User: The target is an aspartyl-phosphate phosphatase Spo0E family protein from Eubacteriales: MSKELMYILITKMHLRLNDLIEKNNFDLLNEEVLHYSQRLDKILSLYNRIVQRDKTYAFSLSHLNKAARCN

The starting binder is an antibody Fv: VH: QVQLVQSGAEVKKPGASVKVSCKAFGYTSTDSSSHWVRQAPGQGLEWVGWIGPYRGKTNYAQKFQGRVTMTRDTSISTAYMELSRLRSDDTAVYYCARESDSDDEDDNEYYWGQGTMVTVSS VL: DIQMTQSPSSVSASVGDRVTIACRASQSIWFDLNWYQQRPGKAPQLLIYAYFILQSGVPSRFSGSGSGTDFTLTINSLQPEDFATYYCQQEYSYPSTFGGGTKLEIK

The two are predicted to dock like this:
């Protein structure tokens, strides 16, 4: 799954959520607002796990490279 | 392991009412909404309505306004849909569907009940 | 209300084929589109949400694309278990609405 496409999606979902909040008179407990916010949270969690996996891999690779240079 | 179990098939006469139940098992308190969708024999899916998990506010498709009531009892994890003044064209399988609030990547975004056949005949 | 129009209404295809199914919204739904698969006698199952994200457990031969009003479900290398009816659904605004369905039949 493309991280770039997911980042674009998340950005647009934030814009949509702000629009829904405004349309519903800033009632954050409005059922549409709440429902959409929960969808965004799930997609953010998915994205963060993908990003964290890549960070862990890059960190591990960097660690191995440092160890190889010291040896 | 989330499962939605719906009440059994019903046969009703025109003008009667039907109340279908949808009980959640393995449900976490993070599920946020319940949808009801129906399907007449050989036809497509039709959204009936939705009940929100917090205030219990409902949204019904226009054709069901005034005839459908969606409720829930959170103490037994059960959602209900009641349809009144039944007509023969209300004959359909009625499905409940609930969103999962789990962030487990192996979890489904939606869980569906097995369906409840409601037959309206004279 | 936002109308969802699917095409074609049915398609005949062989195992191994590539099939595309179109879904068009009567107004922009941004990215709030789901695809469902329904096998005969079974409840619908979610395939794709947010127009392109595969639900966990869905084979990678399924993909979604599009934007705004025009969306496409693609099945690459069709398998015997893929013969089913497919529905799109918008969740941009209430009432939520489904497309009319596309029945995929074995040729």
């Amino acid at each position: 799954m493309s991280k770039e496409l997911m980042y674009i999606l998340i950005t647009k979902m934030h814009l949509r959520l702000n629009d829904l909040i405004e349309k519903n008179n800033f009632d954050l407990l409005n059922e549409e607002v709440l429902h959409y916010s929960q969808r965004l949270d799930k997609i953010l969690s998915l994205y963060n796990r993908i990003v964290q996996r890549d960070k862990t891999y890059a960190f591990s690779l960097s660690h191995l490279n440092k160890a190889a240079r010291c040896n | 392991q989330v499962q939605l179990v719906q009440s059994g098939a019903e046969v009703k006469k025109p003008g009667a009412s039907v109340k279908v139940s949808c009980k959640a098992f393995g449900y976490t308190s993070t599920d946020s909404s319940s949808h009801w969708v129906r399907q007449a024999p050989g036809q497509g899916l039709e959204w009936v309505g939705w009940i929100g998990p917090y205030r219990g506010k409902t949204n019904y498709a226009q054709k069901f306004q005034g005839r459908v009531t969606m409720t829930r009892d959170t103490s037994i994890s059960t959602a209900y849909m009641e349809l009144s003044r039944l007509r023969s064209d209300d004959t359909a399988v009625y499905y409940c569907a609930r969103e999962s609030d789990s962030d487990d990547e192996d979890d489904n975004e939606y869980y569906w009940g097995q369906g409840t056949m409601v037959t309206v005949s004279s | 209300d936002i109308q969802m129009t699917q095409s074609p209404s049915s398609v005949s295809a062989s195992v191994g084929d590539r099939v595309t199914i179109a879904c068009r919204a009567s107004q922009s739904i941004w990215f709030d589109l789901n695809w469902y698969q329904q096998r005969p006698g079974k409840a619908p199952q979610l395939l794709i949400y947010a127009y392109f994200i595969l639900q966990s457990g869905v084979p990678s031969r399924f993909s979604g694309s599009g934007s705004g009003t025009d969306f496409t479900l693609t099945i690459n290398s069709l398998q015997p278990e893929d013969f089913a009816t497919y529905y799109c659904q918008q969740e941009y605004s209430y009432p939520s609405t489904f497309g009319g369905g596309t029945k995929l039949e074995i040729k």

Where do they meet?

Reply: On a mostly helical surface. The light chain covers the target's hydrophobic Leu5, Met6, Leu9, Met13 and Ile43 and reaches Arg16 and Arg39. Heavy CDR-H2 lies against target Glu31 and His35, while the acidic CDR-H3 faces Lys42 and Arg49. These structures and all binding effects are computed, not measured, and may be mistaken.

Numbering is sequential along each chain. Binder residues are marked heavy or light, and the rest are the target's.

User: Heavy Glu109 in CDR-H3 forms a salt bridge with Lys42. Is heavy E109F enhancing, neutral or detrimental?

Reply: Enhancing, by prediction, so this mutant becomes the incumbent, the design that further changes build on. The ring rests against Arg39 and Lys42. Arg39 also gains a hydrogen bond from heavy Tyr110 and loses its salt bridge to light Asp32. Covering the long hydrocarbon stems of these basic residues may be worth more than the lost charge pairing.

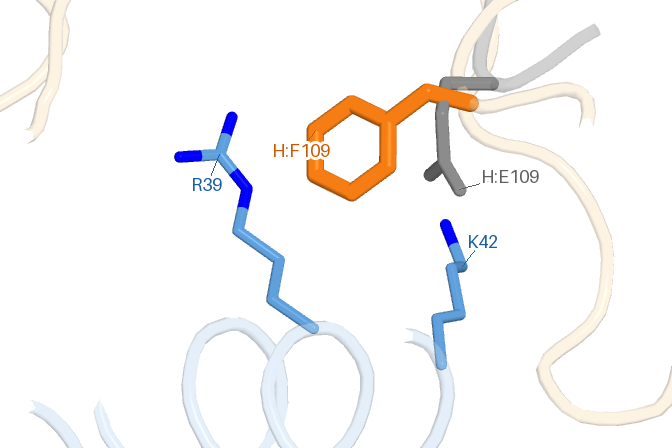
Heavy E109F beside Arg39 and Lys42, with the old side chain gray, the new one orange and target residues blue. These views use one predicted model apiece and draw its polar contacts as dashes; the description keeps to bonds found in a majority of the models.

User: Heavy Ser102 in CDR-H3 only grazes Gln38, Asp41, Lys42 and Ser45. Should heavy S102P go into affinity maturation?

Reply: It is optional; predicted binding seems unaffected, and the incumbent stays. Proline meets Gln38, and Lys42 switches backbone partners within the loop. Heavy Glu99 and heavy Phe109 lose contact with Arg39, perhaps cancelling any gain.

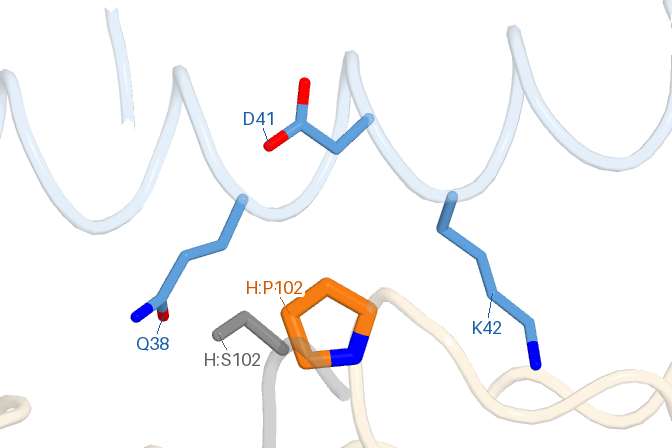
Heavy S102P with target Gln38, Asp41 and Lys42.

User: Light Tyr92 in CDR-L3 lies against Arg16, hydrogen-bonding to it through backbone and side chain. What does light Y92F do?

Reply: It leaves computed binding unchanged and is not kept. The packing and backbone bond survive, so the hydroxyl looks dispensable.

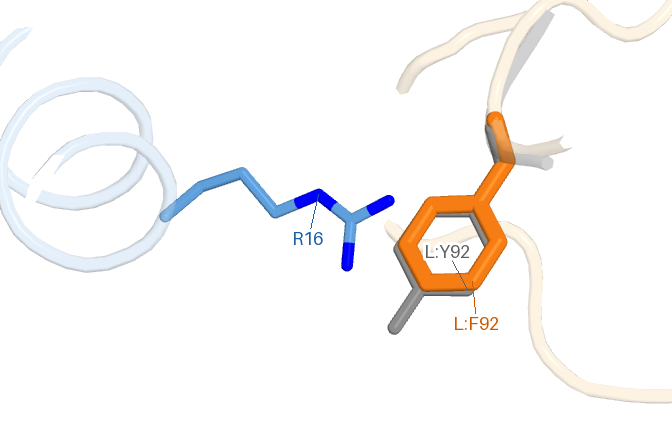
Light Y92F with target Arg16.

User: Light Asp32 in CDR-L1 now just brushes Tyr36. Which way does affinity move with light D32E?

Reply: Predicted affinity stays put, as does the incumbent. The longer side chain forms salt bridges with Arg16 and Arg39, and both touches and hydrogen-bonds to Tyr36. Light Phe31 loses its contact with Tyr36, which may offset this.

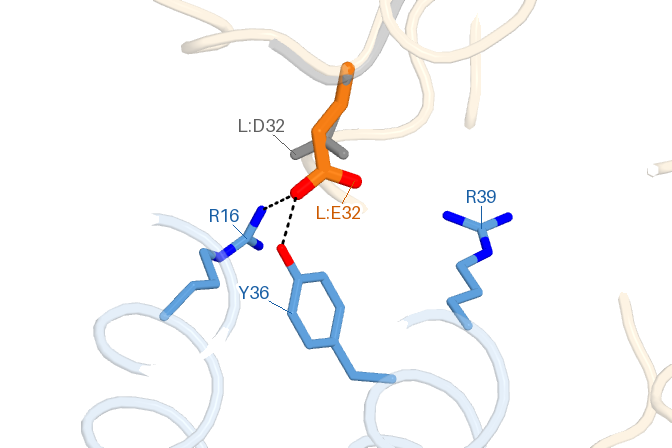
Light D32E with target Arg16, Tyr36 and Arg39.

User: Light Glu91 in CDR-L3 lies against Arg39 in a salt bridge. Does the light E91K mutant lose affinity?

Reply: Yes, a loss is predicted, so the glutamate stays. Lysine puts a positive charge beside Arg39, probably turning attraction into repulsion. The hydrogen bond from heavy Tyr110 to that arginine also disappears.

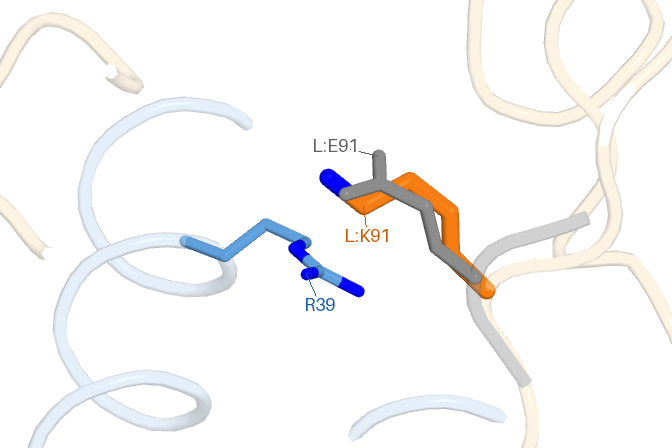
Light E91K with target Arg39.

User: Heavy Ser100 in CDR-H3 hydrogen-bonds to Lys42 through its backbone. How would you classify heavy S100G?

Reply: As neutral in the predictions, so the incumbent stands. Glycine makes the same bond, which presumably needs no side chain.

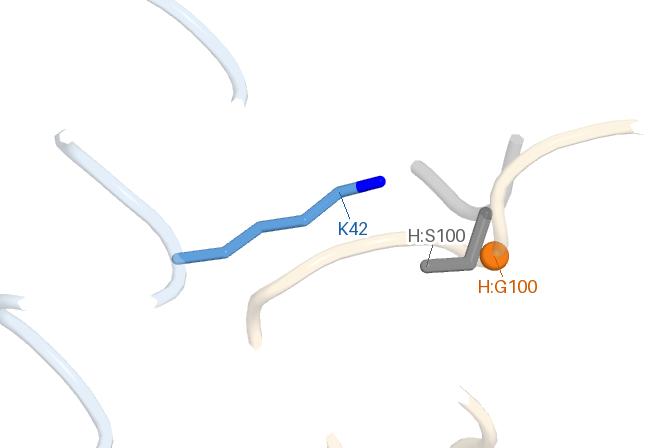
Heavy S100G with target Lys42.

User: Heavy Pro53 in CDR-H2 nestles against Glu31, Leu34 and His35. Is heavy P53N worth taking forward?

Reply: It is optional; modelled binding holds level, and proline stays. Asparagine hydrogen-bonds to Gln38 and, through its backbone, to Glu31. Trading packing for polar contacts appears to come out even.

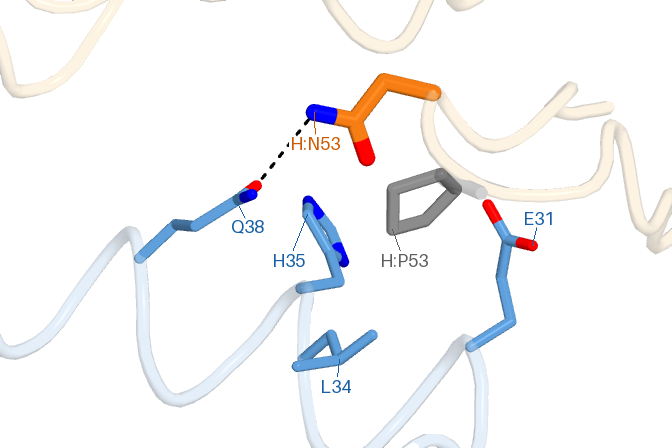
Heavy P53N with target Glu31, Leu34, His35 and Gln38.

User: Light Phe31 in CDR-L1 sits among Leu9, Lys12, Met13 and Tyr36. Explain what light F31Y does to binding.

Reply: It is expected to leave binding unchanged and is not adopted. A hydrogen bond replaces the packing against Tyr36, and light Asp32 pairs with Arg16. Either ring covers Leu9, Lys12 and Met13, which is probably this position's main job.

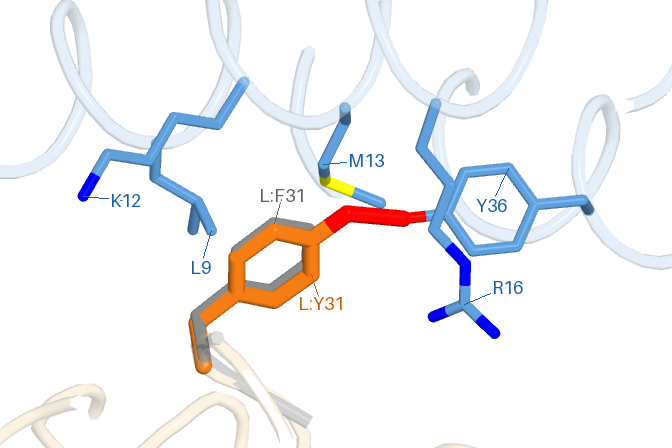
Light F31Y with target Leu9, Lys12, Met13, Arg16 and Tyr36.

User: Heavy Asp107 in CDR-H3 has a salt bridge to Arg49. Where does heavy D107N take affinity?

Reply: Nowhere, by prediction, and the aspartate remains. Asparagine hydrogen-bonds to Arg49, suggesting that an uncharged polar partner suffices here.

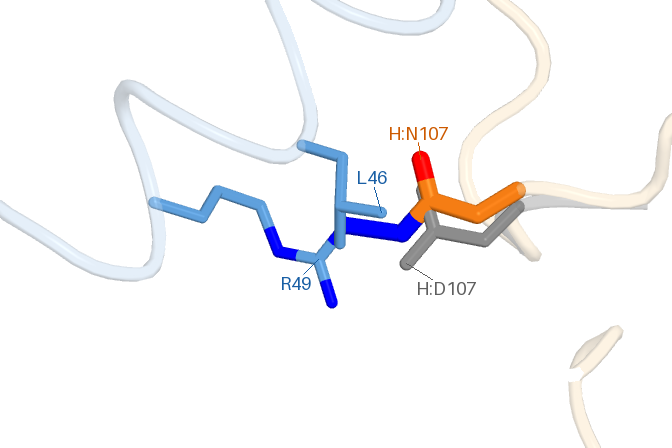
Heavy D107N with target Leu46 and Arg49.

User: In CDR-H3, heavy Asp101 hardly reaches Lys42, and heavy Ser102 still skims Gln38, Asp41, Lys42 and Ser45. Are heavy D101T and heavy S102P together enhancing, neutral or detrimental?

Reply: They are predicted to be enhancing, and both enter the incumbent. Threonine settles against Gln38, and proline against Asp41 and Lys42. Heavy Asp31 gains a backbone bond to Gln38, while heavy Arg55 loses its salt bridge to Asp27.

The pair may shape the loop to fit the helix more closely. Proline alone is neutral, so the threonine change seems to matter, but whether it works without proline is unknown.

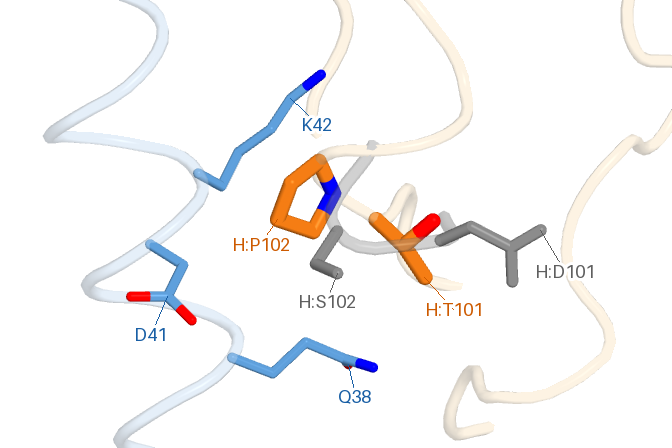
Heavy D101T and heavy S102P with target Gln38, Asp41 and Lys42.

User: Heavy Asp31 in CDR-H1 has that backbone bond to Gln38, and light Tyr49 in the framework leans on Ile43. Should heavy D31T with light Y49G go forward?

Reply: No; predicted binding is far weaker, and neither is kept. Threonine retains the backbone bond and adds a side-chain bond to Gln38, but glycine makes no lasting target contact. Light Phe31 also leaves Met13, and light Ala50 leaves Leu9. Removing the tyrosine ring plausibly loosens this hydrophobic patch, though neither change is tested alone.

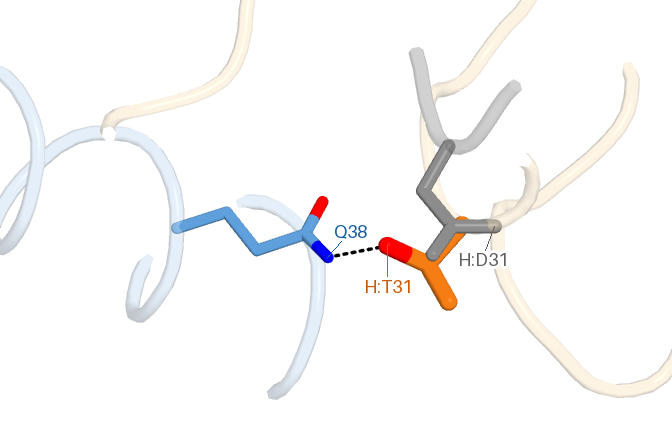
Heavy D31T with target Gln38.

User: Heavy Asp31 bonds to Gln38 as before, and light Tyr92 holds Arg16 by packing and a backbone bond. What do heavy D31N and light Y92F do together?

Reply: They leave modelled binding unchanged, so the incumbent holds. Those contacts all persist, apparently needing neither the charge nor the hydroxyl.

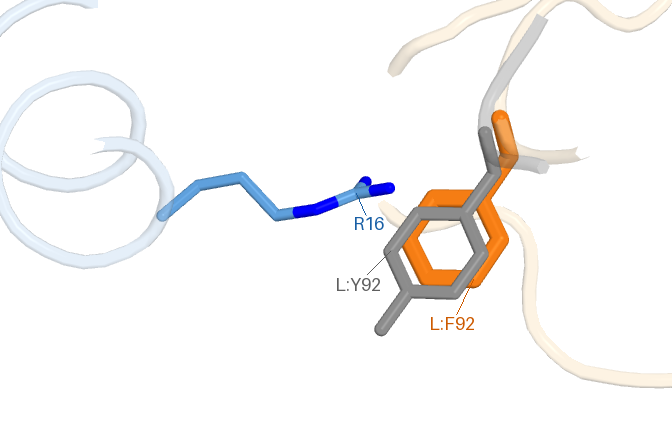
Light Y92F with target Arg16.

User: Light Tyr94 in CDR-L3 rests on Glu32. In which direction does light Y94L move affinity?

Reply: In neither, as computed, and tyrosine stays. Leucine has no stable target contact, so the packing on Glu32 may be minor, or offset by new hydrogen bonds to Lys42 and Arg16 elsewhere.

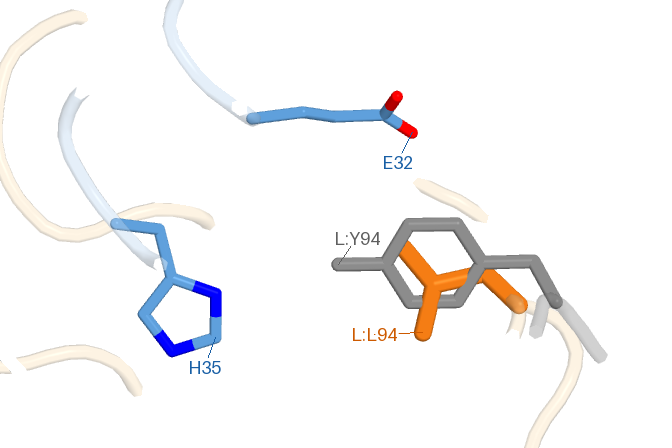
Light Y94L with target Glu32 and His35.

User: In CDR-H3, heavy Pro102 fits against Asp41 and Lys42, while heavy Asn108 grazes Lys42. Does the mutant with heavy P102Y and heavy N108Q lose affinity?

Reply: Yes, predicted affinity falls, and both are dropped. Tyrosine keeps Asp41 but loses Lys42, glutamine remains marginal, and heavy Thr101 comes off Gln38. Losing proline's rigidity could unsettle the loop, but the glutamine may contribute too.

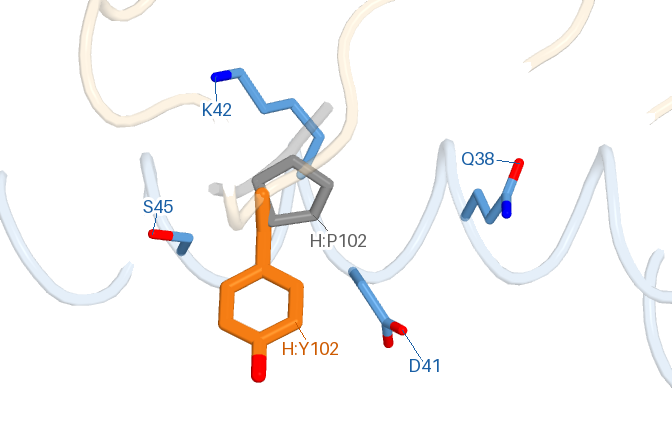
Heavy P102Y with target Gln38, Asp41, Lys42 and Ser45.

User: Light Asp32 still only brushes Tyr36. How would you classify light D32E on the present incumbent?

Reply: As enhancing, by prediction, and it is kept. Glutamate forms a salt bridge with Arg16 and a hydrogen bond with Tyr36, while heavy Arg55 gains packing on Glu31 and heavy Asn108 a backbone bond to Lys42.

Reach alone cannot explain this, since glutamate also touches Arg16 and Tyr36 in the earlier, neutral mutant. The benefit seems to depend on the altered CDR-H3, though the contacts do not clearly show why.

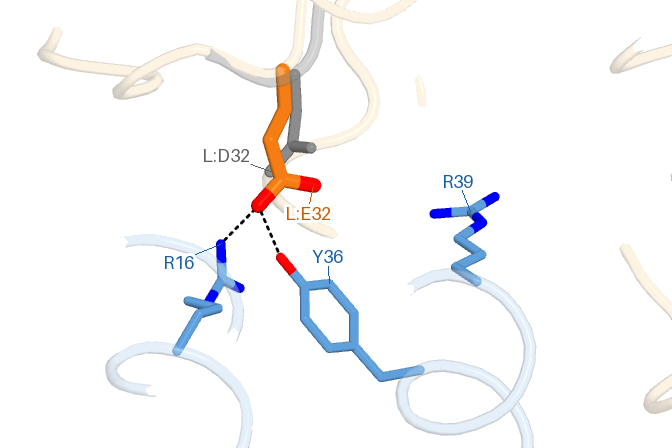
Light D32E with target Arg16, Tyr36 and Arg39.

User: Which design comes out best overall?

Reply: The one carrying heavy D101T, S102P and E109F with light D32E. It is predicted to bind far better than the start, with moderate confidence in the modelled interface.

Its sequence is: VH: QVQLVQSGAEVKKPGASVKVSCKAFGYTSTDSSSHWVRQAPGQGLEWVGWIGPYRGKTNYAQKFQGRVTMTRDTSISTAYMELSRLRSDDTAVYYCARESTPDDEDDNFYYWGQGTMVTVSS VL: DIQMTQSPSSVSASVGDRVTIACRASQSIWFELNWYQQRPGKAPQLLIYAYFILQSGVPSRFSGSGSGTDFTLTINSLQPEDFATYYCQQEYSYPSTFGGGTKLEIK

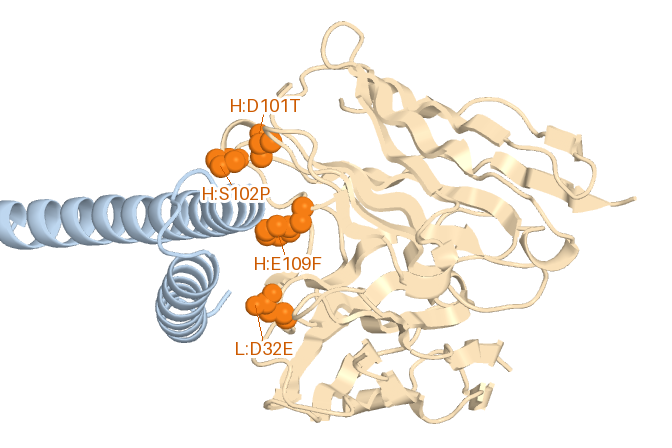
The whole final complex, with the target pale blue, the binder pale orange and side chains that differ from the start as orange spheres.

User: What does this target want from a binder?

Reply: The predictions favor a CDR-H3 that packs along the helix from Gln38 to Ile43, using aromatic heavy Phe109 and the compact pair of heavy Thr101 and heavy Pro102. They also favor acids at the target's arginines: light Glu91 for Arg39 and, alongside that CDR-H3, light Glu32 for Arg16.

Rings supply much of the remaining modelled contact, with light Trp30, Phe31, Tyr49 and Phe52 over the hydrophobic patch, and heavy Trp50 and Tyr54 on His35 and Leu34. Heavy positions 53, 100 and 107 and light positions 31, 92 and 94 tolerate the changes tried.

The predictions argue against a positive charge at light 91. Less certainly, because the evidence comes from paired changes, they also disfavor stripping the ring from light 49 or replacing heavy Pro102 with a bulky residue.